# Antibody Fv variants against the toluene-4-monooxygenase effector

The target was the effector component of the toluene-4-monooxygenase system from Ectopseudomonas mendocina. Its site spanned strands, loops and helical segments, with hydrophobic side chains lying among arginines and an exposed glutamate.

Target sequence: STLADQALHNNNVGPIIRAGDLVEPVIETAEIDNPGKEITVEDRRAYVRIAAEGELILTRKTLEEQLGRPFNMQELEINLASFAGQIQADEDQIRFYFDKTM

Starting Fv: VH: QVQLQQSGPRLVRPSQTLSLTCAISGDSVSATNRDWSWIRQSPSRGLEWLGRTILFSTWHNDYAVSVKSRITVNPDTSRNQFTLQLNSVTPEDTALYYCARAPPPGGGYSLHYFGYWGQGTLVTVSS VL: QSALTQPASVSGSPGQSITISCTGTSSDFGDDFVVNWYQQHPDKAPKVLLYENSNRASGVSSRFSGSKSGNTASLTISGLQAEDQADYHCSSFDSTGAVVFGGGTKLTVL

The two are predicted to dock like this:
């Protein structure tokens, strides 16, 4: 189990968030909305990388709970520097994922 | 291979709008998570990043503070290109202008390092 | 002036090693900031050499290496060759997503 494990292991996905007040709430949201997954956090001062293997979901409901206020999910994209993987977003959540078809 | 081909005027009068176009081949301007930027270079200021357009789930723009009130960077999906408009130019805007693309993040989460550059367009702002 | 400071010029002889510094001067460029390095020959667009402080871009010679200590990043060129004569630029980005370039360093090979 080497090449297959390495390919699966290289499927880390998630947002790269600009430094600011959203970072801590997003980290907590990632942990809550992705039960059973190991959430990795890499803080590079100007930005923070937050990732999980294969899929990482951030829901508006959880993010609002962590922020203590209503939140428009489109504002999360304003605070993105980049992301790993592919993105799927609507008013209720943002999903980062690896598309195995390519 | 990805190539960026610039076009636009080389002489612009003060107070007018500087407009440049960067045509893309070997890639799509609509590819997600691609930083499509304009960067200029002058002897007095060196390399100066001006702004970008980037598609996440929707289009986003970032602009350098020094030009934010005067700059627009737009994708043109029908022609597979992106453009720079810089309003109200002065002689201080005389520079060599480049378009550039930064890659999407990889396993090392590399951000905003520009691996593809256009050929450069020397724009002179003069009466 | 730029939030990233580079010496204006450095020089070296063929075969020697030289180092070019890039120092962060703002709160966005403290101990953990990330630096990219570009080489630019006359009349050419910049070419990326290193990304994220020390990773060589594809096709870049192992004579180019990078390191970072505190708020200063360093580009080292070992075994200096005539073709290394060029301008060298460091770059990073701040918390607003703005890209910042250092002032550039002219390397002369004597």
């Amino acid at each position: 189990s080497t090449l297959a494990d390495q390919a699966l292991h290289n499927n880390n996905v998630g947002p790269i968030i600009r430094a600011g007040d959203l970072v801590e709430p997003v980290i907590e949201t990632a942990e809550i909305d992705n039960p059973g997954k190991e959430i990795t956090v890499e803080d590079r001062r100007a930005y923070v990388r937050i990732a999980a293997e294969g899929e990482l979901i951030l829901t508006r409901k959880t993010l609002e709970e962590q922020l203590g206020r209503p939140f428009n999910m489109q504002e999360l994209e304003i605070n993105l520097a980049s992301f790993a993987g592919q993105i799927q977003a609507d008013e209720d959540q943002i999903r980062f994922y690896f598309d195995k078809t390519m | 291979q990805v190539q960026l081909q610039q076009s636009g005027p080389r002489l612009v009068r003060p107070s007018q709008t500087l407009s440049l176009t960067c045509a893309i081949s070997g890639d799509s301007v609509s590819a997600t998570n691609r930083d499509w930027s304009w960067i200029r270079q002058s002897p007095s200021r060196g390399l100066e990043w001006l702004g970008r357009t980037i598609l996440f789930s929707t289009w986003h723009n970032d602009y350098a503070v020094s030009v934010k009130s005067r700059i627009t960077v737009n994708p043109d999906t029908s022609r597979n290109q992106f453009t720079l408009q810089l309003n109200s130019v002065t002689p201080e805007d005389t520079a060599l202008y480049y378009c550039a693309r930064a890659p999407p993040p990889g396993g090392g989460y590399s951000l905003h390092y520009f691996g593809y550059w256009g050929q450069g367009t020397l724009v002179t702002v003069s009466s | 002036q730029s939030a990233l400071t580079q010496p204006a010029s450095v020089s070296g002889s063929p075969g020697q090693s030289i180092t070019i510094s890039c120092t962060g001067t703002s709160s966005d460029f403290g101990d953990d900031f990330v630096v990219n390095w570009y080489q630019q020959h006359p009349d050419k667009a910049p070419k990326v050499l290193l990304y994220e402080n020390s990773n060589r871009a594809s096709g870049v010679s192992s004579r180019f290496s990078g390191s970072k200590s505190g708020n200063t990043a360093s580009l080292t060129i070992s075994g200096l060759q005539a073709e290394d004569q060029a301008d060298y630029h460091c770059s990073s980005f701040d918390s607003t997503g703005a890209v910042v370039f250092g002032g550039g360093t002219k390397l002369t090979v004597l």

All structures and outcomes were computed predictions, and none was confirmed by experiment. Numbering runs sequentially along each chain and follows no antibody scheme. Binder residues are marked VH or VL, and unmarked residues belong to the target. Each trial was built on the best design so far, called the baseline, and compared with it.

At the start, VH Ser57, Thr58 and His60 in CDR-H2 all formed hydrogen bonds to Glu77. VH Asn33 and VH Phe56 met Ser82 and Phe83, while VH Tyr109 and VH Leu111 in CDR-H3 covered Ile16. VL Phe93 rested against Tyr47, and salt bridges joined VH Asp62 to Arg18 and VL Glu52 to Arg49.

## CDR-L3 and the heavy-chain loops

In trial 1, when VH G108Y and VL S95W were applied, predicted binding fell sharply. VH Gly108 had made no stable contact, and VL Ser95 had only grazed Arg18 and Ala46. The variant could not be placed reliably on the target. Two large rings may have crowded the loops, but neither edit could be blamed alone, and both were dropped.

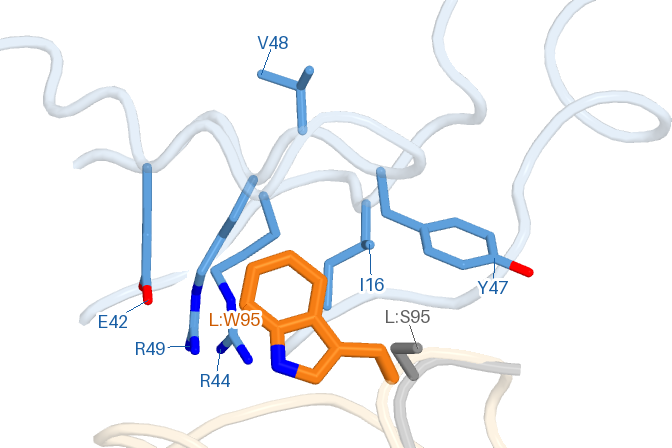
VL S95W is shown near Ile16, Arg44, Tyr47 and Arg49, with the old binder laid onto the new pose, the old side chain gray, the new one orange and target residues blue. Each close-up shows one of several predicted models, with close polar atoms joined by dashes; a bond that most other predictions lack is treated as absent in the text.

Trial 2 combined VH T32Y and VL D94W, which were predicted to bind about as well as the baseline. VH Thr32 had brushed Phe83, whereas the tyrosine lay against Phe83, Gln86 and Ile87 and hydrogen-bonded to the Ile87 backbone. Neighbouring VH Asn33 lost its hold on Ser82 and Phe83, which may have cancelled the gain. VL Trp94 found no lasting partner, where the aspartate had skimmed Ala46. Neither edit was kept.

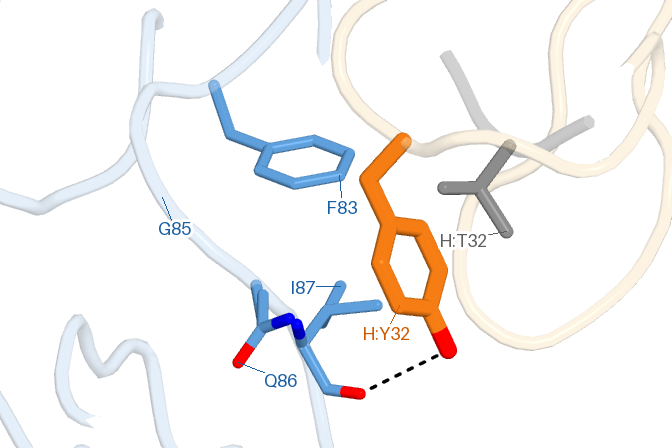
VH T32Y is shown with Phe83, Gly85, Gln86 and Ile87.

With VH T58K in trial 3, the modelled binder gripped the target less well. The threonine's hydrogen bonds to Glu77 gave way to lysine packing against Gln74, and VH Ser57 lost its backbone bond to Glu77. Despite its charge, the lysine formed no salt bridge with the glutamate, suggesting that a short hydroxyl side chain fitted this loop better. The edit was discarded.

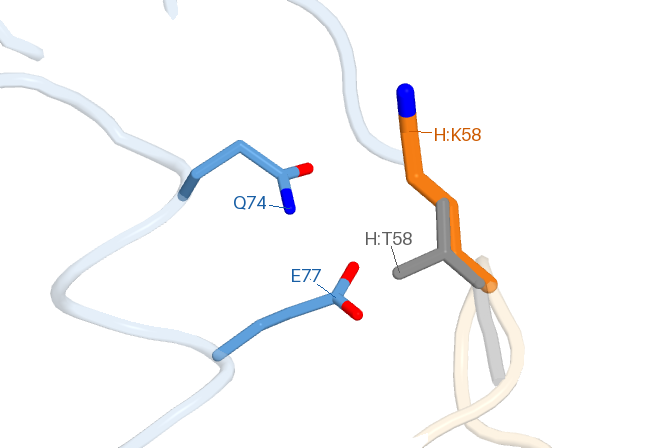
VH T58K is shown with Gln74 and Glu77.

Carrying VL G97D in trial 4, the Fv was predicted to bind much like the baseline. The glycine had hardly reached Arg18, while the aspartate formed a salt bridge with it and also touched Ala81. Meanwhile, VH Tyr109 traded packing against Arg49 and Ala84 for contacts with Asn10. The new charge pair may only have repaid the cost of shedding water, and the baseline stood.

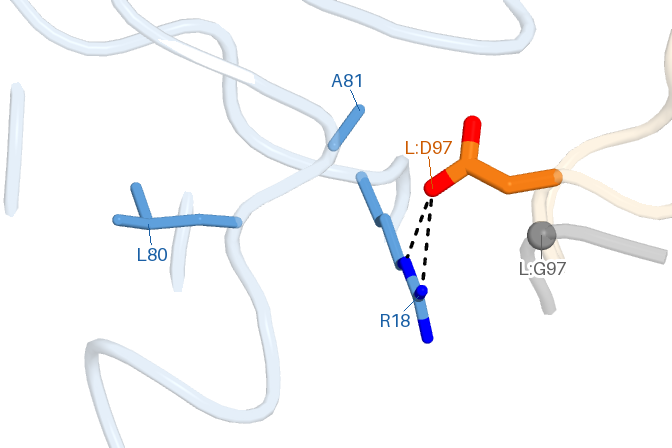
VL G97D is shown with Arg18, Leu80 and Ala81.

Under VH F56Y and VH S57H in trial 5, computed affinity dropped steeply. VH Phe56 had packed against Leu80, Ser82 and Phe83, and VH Ser57 had bonded to Glu77, but the variant had no dependable binding arrangement. A hydroxyl added to a largely hydrophobic contact, or a bulky ring beside Glu77, could have disturbed CDR-H2. Both edits were rejected.

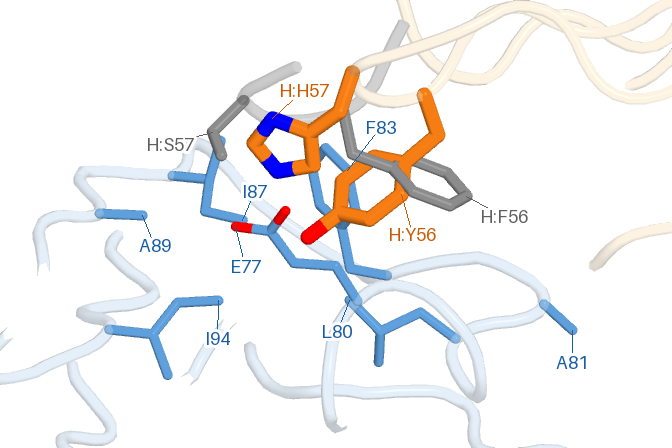
VH F56Y and VH S57H are shown with Glu77, Leu80, Phe83 and Ile87.

## The base of CDR-H3 and the surface from Glu77 to Ile87

When VH G115D was applied in trial 6, predicted binding rose, and this variant became the baseline. Neither glycine nor aspartate made steady contact with the target. Elsewhere, VH Pro105 gained packing against Ile16 and VL Asp32 against Arg45, while VH Tyr109 lost its Ala84 contact and its backbone bond to Arg49. Replacing a flexible glycine at the base of CDR-H3 may have helped indirectly by shaping the loop.

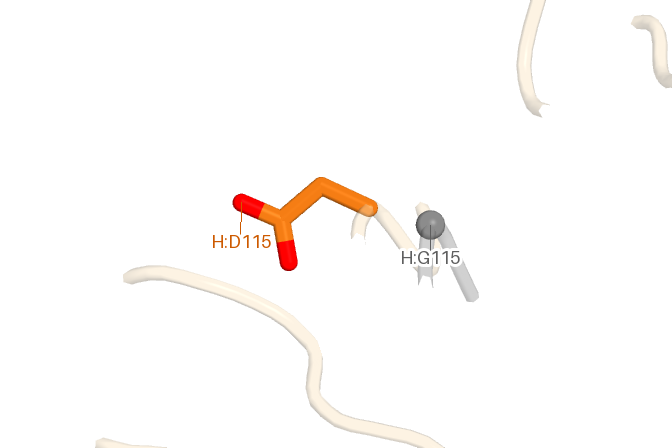
VH G115D is shown, with no target residue close enough to draw.

Relative to this baseline, VH T32N and VH H112G in trial 7 left expected binding about the same. VH position 32 had no stable contact before or after, and the glycine gave up only the histidine's faint touch on Tyr47. VL Asp32 exchanged Arg45 packing for a salt bridge to Arg44. The edited side chains appeared to contribute little here, and the pair was not retained.

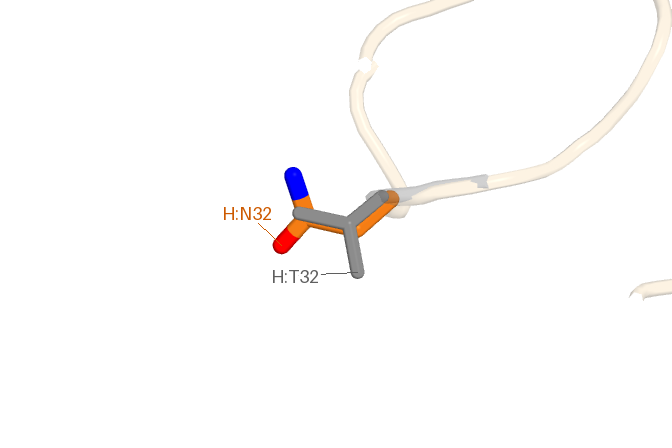
VH T32N is shown, with no target residue within drawing range.

With VH S57T and VL F93L in trial 8, the modelled grip was slightly better. VH Thr57 preserved the serine's hydrogen bonds to Glu77 and added packing against Glu77 and Ile87, while VL Leu93 met Tyr47 as the phenylalanine had. Adding a methyl group without sacrificing the hydroxyl was a plausible source of the gain, although the edits were not separated. Both entered the baseline.

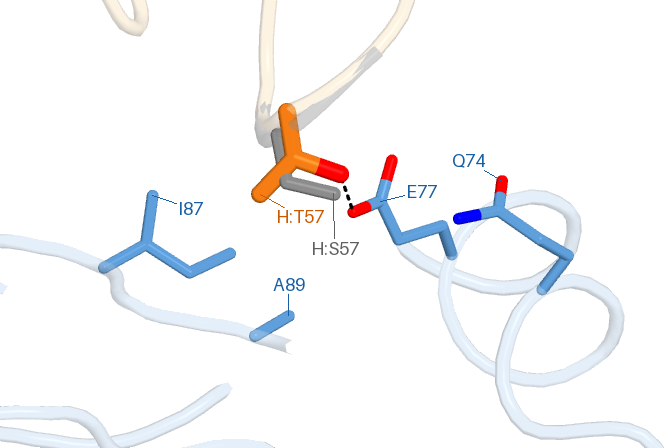
VH S57T is shown with Gln74, Glu77, Ile87 and Ala89.

Carrying VH T32W in trial 9, the Fv was predicted to be a weaker binder. In this baseline VH Thr32 packed against Phe83, whereas the tryptophan lay on Gln86 and Ile87. Hydrogen bonds from VH Arg52 to the Ala81 backbone and from the VH Thr58 backbone to Glu77 disappeared, though other contacts formed. Tyrosine and asparagine had been tolerated here in paired edits, so the larger indole may have exceeded the available room. Threonine stayed.

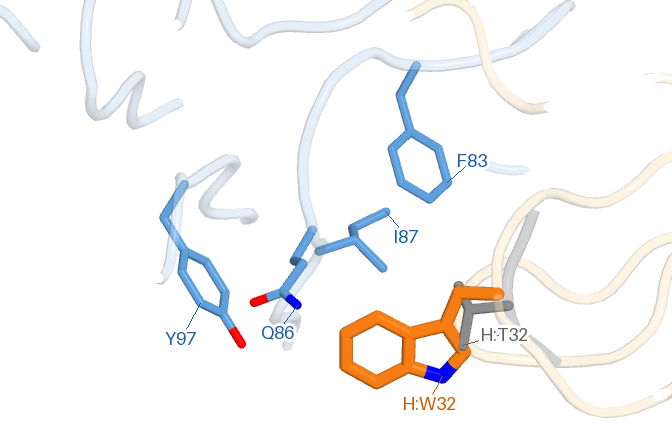
VH T32W is shown with Phe83, Gln86, Ile87 and Tyr97.

## CDR-H3, CDR-H1 and the light-chain rim

Under VH L111Q and VL G30D in trial 10, predicted affinity went down. VH Leu111 had packed against Ile16 and Tyr47, but the glutamine held neither. VL Asp30 formed a salt bridge with Arg45, which the glycine had only brushed. The binder also shifted, and VH Thr58 lost its bonds to Glu77. The new charge pair apparently could not offset the lost hydrophobic packing and altered fit, and both edits were dropped.

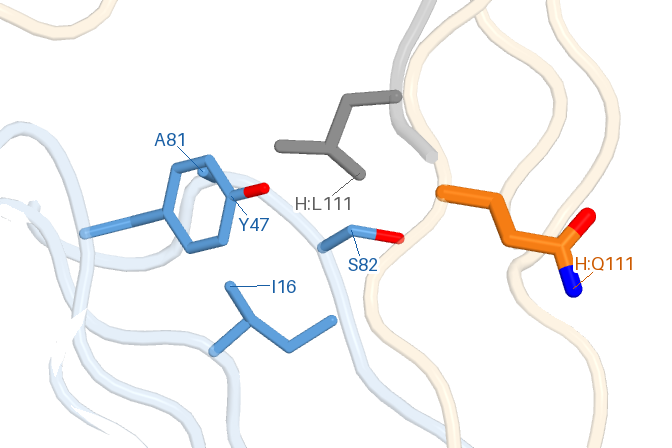
VH L111Q is shown with Ile16, Tyr47, Ala81 and Ser82.

When VH G107Y and VL F33Y were applied in trial 11, computed binding stayed roughly flat. VH Gly107 had skimmed Leu8 and Asn10, while the tyrosine packed against Leu8 and bonded to its backbone. VL position 33 had no steady contact in either form. VH Thr58 again lost its bonds to Glu77, possibly balancing the gain at Leu8. The baseline was unchanged.

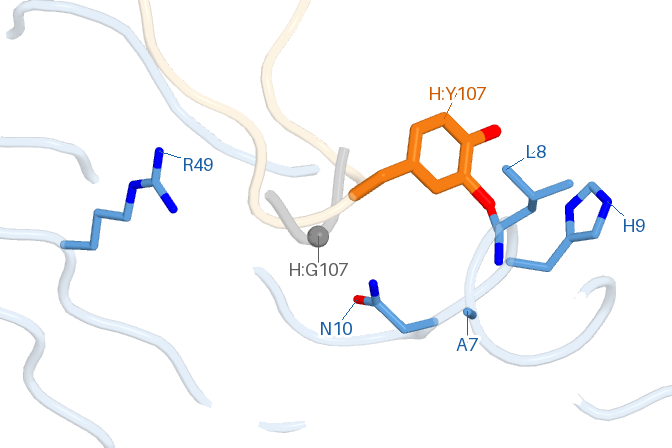
VH G107Y is shown with Ala7, Leu8, His9, Asn10 and Arg49.

Relative to the baseline, VH N33L in trial 12 was predicted to bind far worse and was rejected. The asparagine had hydrogen-bonded to Ser82 and the Phe83 backbone while packing against Phe83. With leucine, no reliable complex emerged. Leucine is similar in size but lacks the amide, so it probably left these polar target groups facing a surface that could not satisfy them.

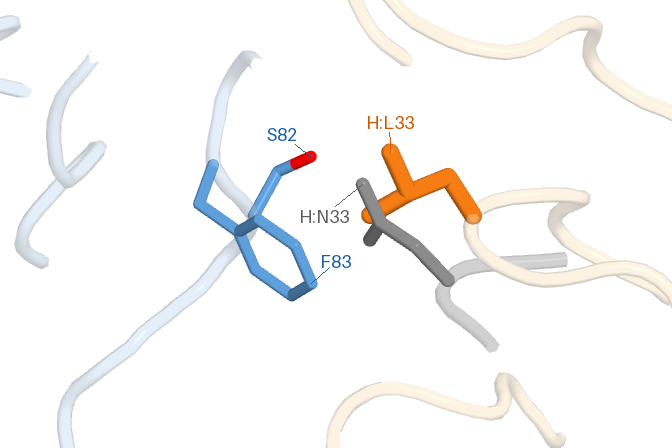
VH N33L is shown with Ser82 and Phe83.

With VH G108D and VH Y113V in trial 13, the modelled binder held the target better, and both edits joined the baseline. VH Gly108 had lightly touched Leu8 and Arg49, and the aspartate only grazed Leu8. Neither residue at VH position 113 made steady contact. The contacts did not explain the improvement, and neither edit could be credited alone.

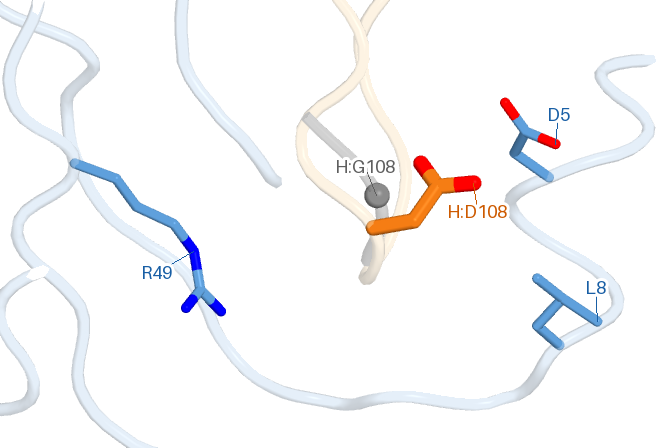
VH G108D is shown with Asp5, Leu8 and Arg49.

Carrying VH G26Y in trial 14, the Fv was expected to bind about as well as the baseline. Neither glycine nor tyrosine engaged the target, which was apparently out of reach. The binder shifted, gaining CDR-H3 backbone bonds to Arg49, while VH Thr58 lost its bond to Gln74 and its backbone bond to Glu77. The edit was not kept.

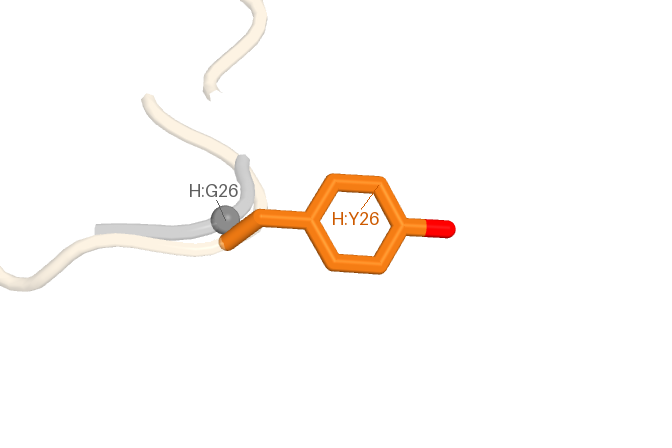
VH G26Y is shown, with no target residue near enough to appear.

Under VL T96K and VL A98L in trial 15, predicted affinity held about steady. VL position 96 swapped a marginal contact with Ala46 for one with Arg18, and VL position 98 remained without a stable partner. As the binder shifted, VH Leu111 traded Ile16 for Ala81 and VL Asp32 gained a salt bridge to Arg45. These peripheral edits seemed to rearrange contacts without net benefit, and neither was retained.

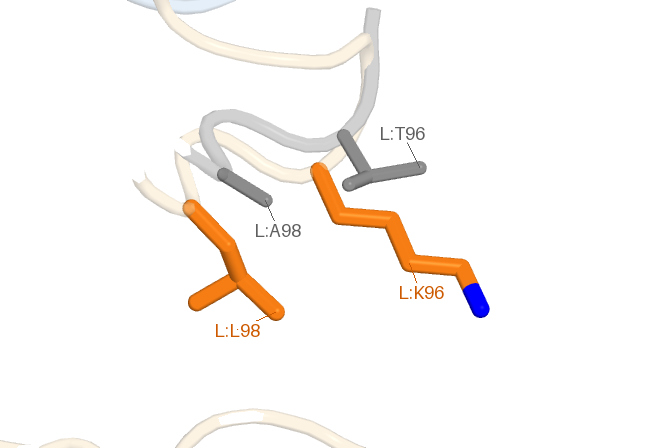
VL T96K and VL A98L are shown, with no target residue close enough to draw.

## The complete interface

The best design came from trial 13 and carried VH S57T, VH G108D, VH Y113V, VH G115D and VL F93L. It was predicted to bind far better than the start, and its interface was modelled with confidence.

Final Fv: VH: QVQLQQSGPRLVRPSQTLSLTCAISGDSVSATNRDWSWIRQSPSRGLEWLGRTILFTTWHNDYAVSVKSRITVNPDTSRNQFTLQLNSVTPEDTALYYCARAPPPGGDYSLHVFDYWGQGTLVTVSS VL: QSALTQPASVSGSPGQSITISCTGTSSDFGDDFVVNWYQQHPDKAPKVLLYENSNRASGVSSRFSGSKSGNTASLTISGLQAEDQADYHCSSLDSTGAVVFGGGTKLTVL

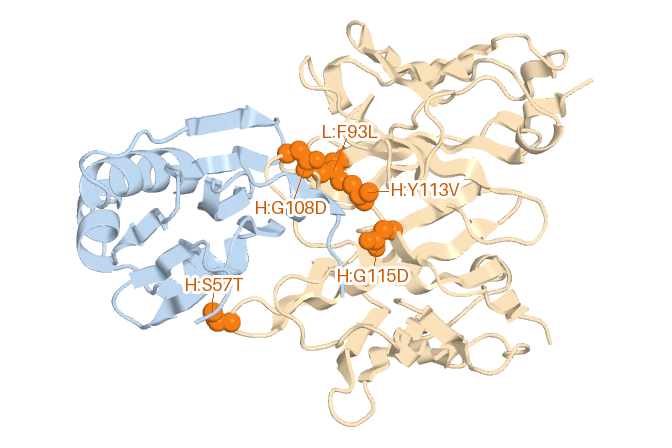
The whole final complex is shown with the target pale blue, the binder pale orange and side chains that differ from the start as orange spheres.

The predictions favored compact polar side chains where the target offered hydrogen bonds: asparagine at VH 33 for Ser82 and the Phe83 backbone, and threonines at VH 57 and VH 58, alongside VH His60, for Glu77. Hydrophobic packing came from VH Phe56 against Leu80 and Phe83, VH Pro105 and VH Tyr109 against Ile16, VH Leu111 against Ile16 and Tyr47, and VL Leu93 against Tyr47. Acidic VH Asp62 and VL Glu52 paired with Arg18 and Arg44, respectively. The clearest gains came from CDR-H3 positions with little direct contact, namely aspartate at VH 115 and the combination of VH Asp108 with VH Val113.

The predictions disfavored leucine at VH 33, lysine at VH 58 and tryptophan at VH 32. They also disfavored the paired edits that made VH 111 polar, enlarged VH 56 and VH 57, or placed large aromatics at VH 108 and VL 95. Extra salt bridges and aromatic contacts at the rim brought no predicted gain when existing contacts were lost in exchange.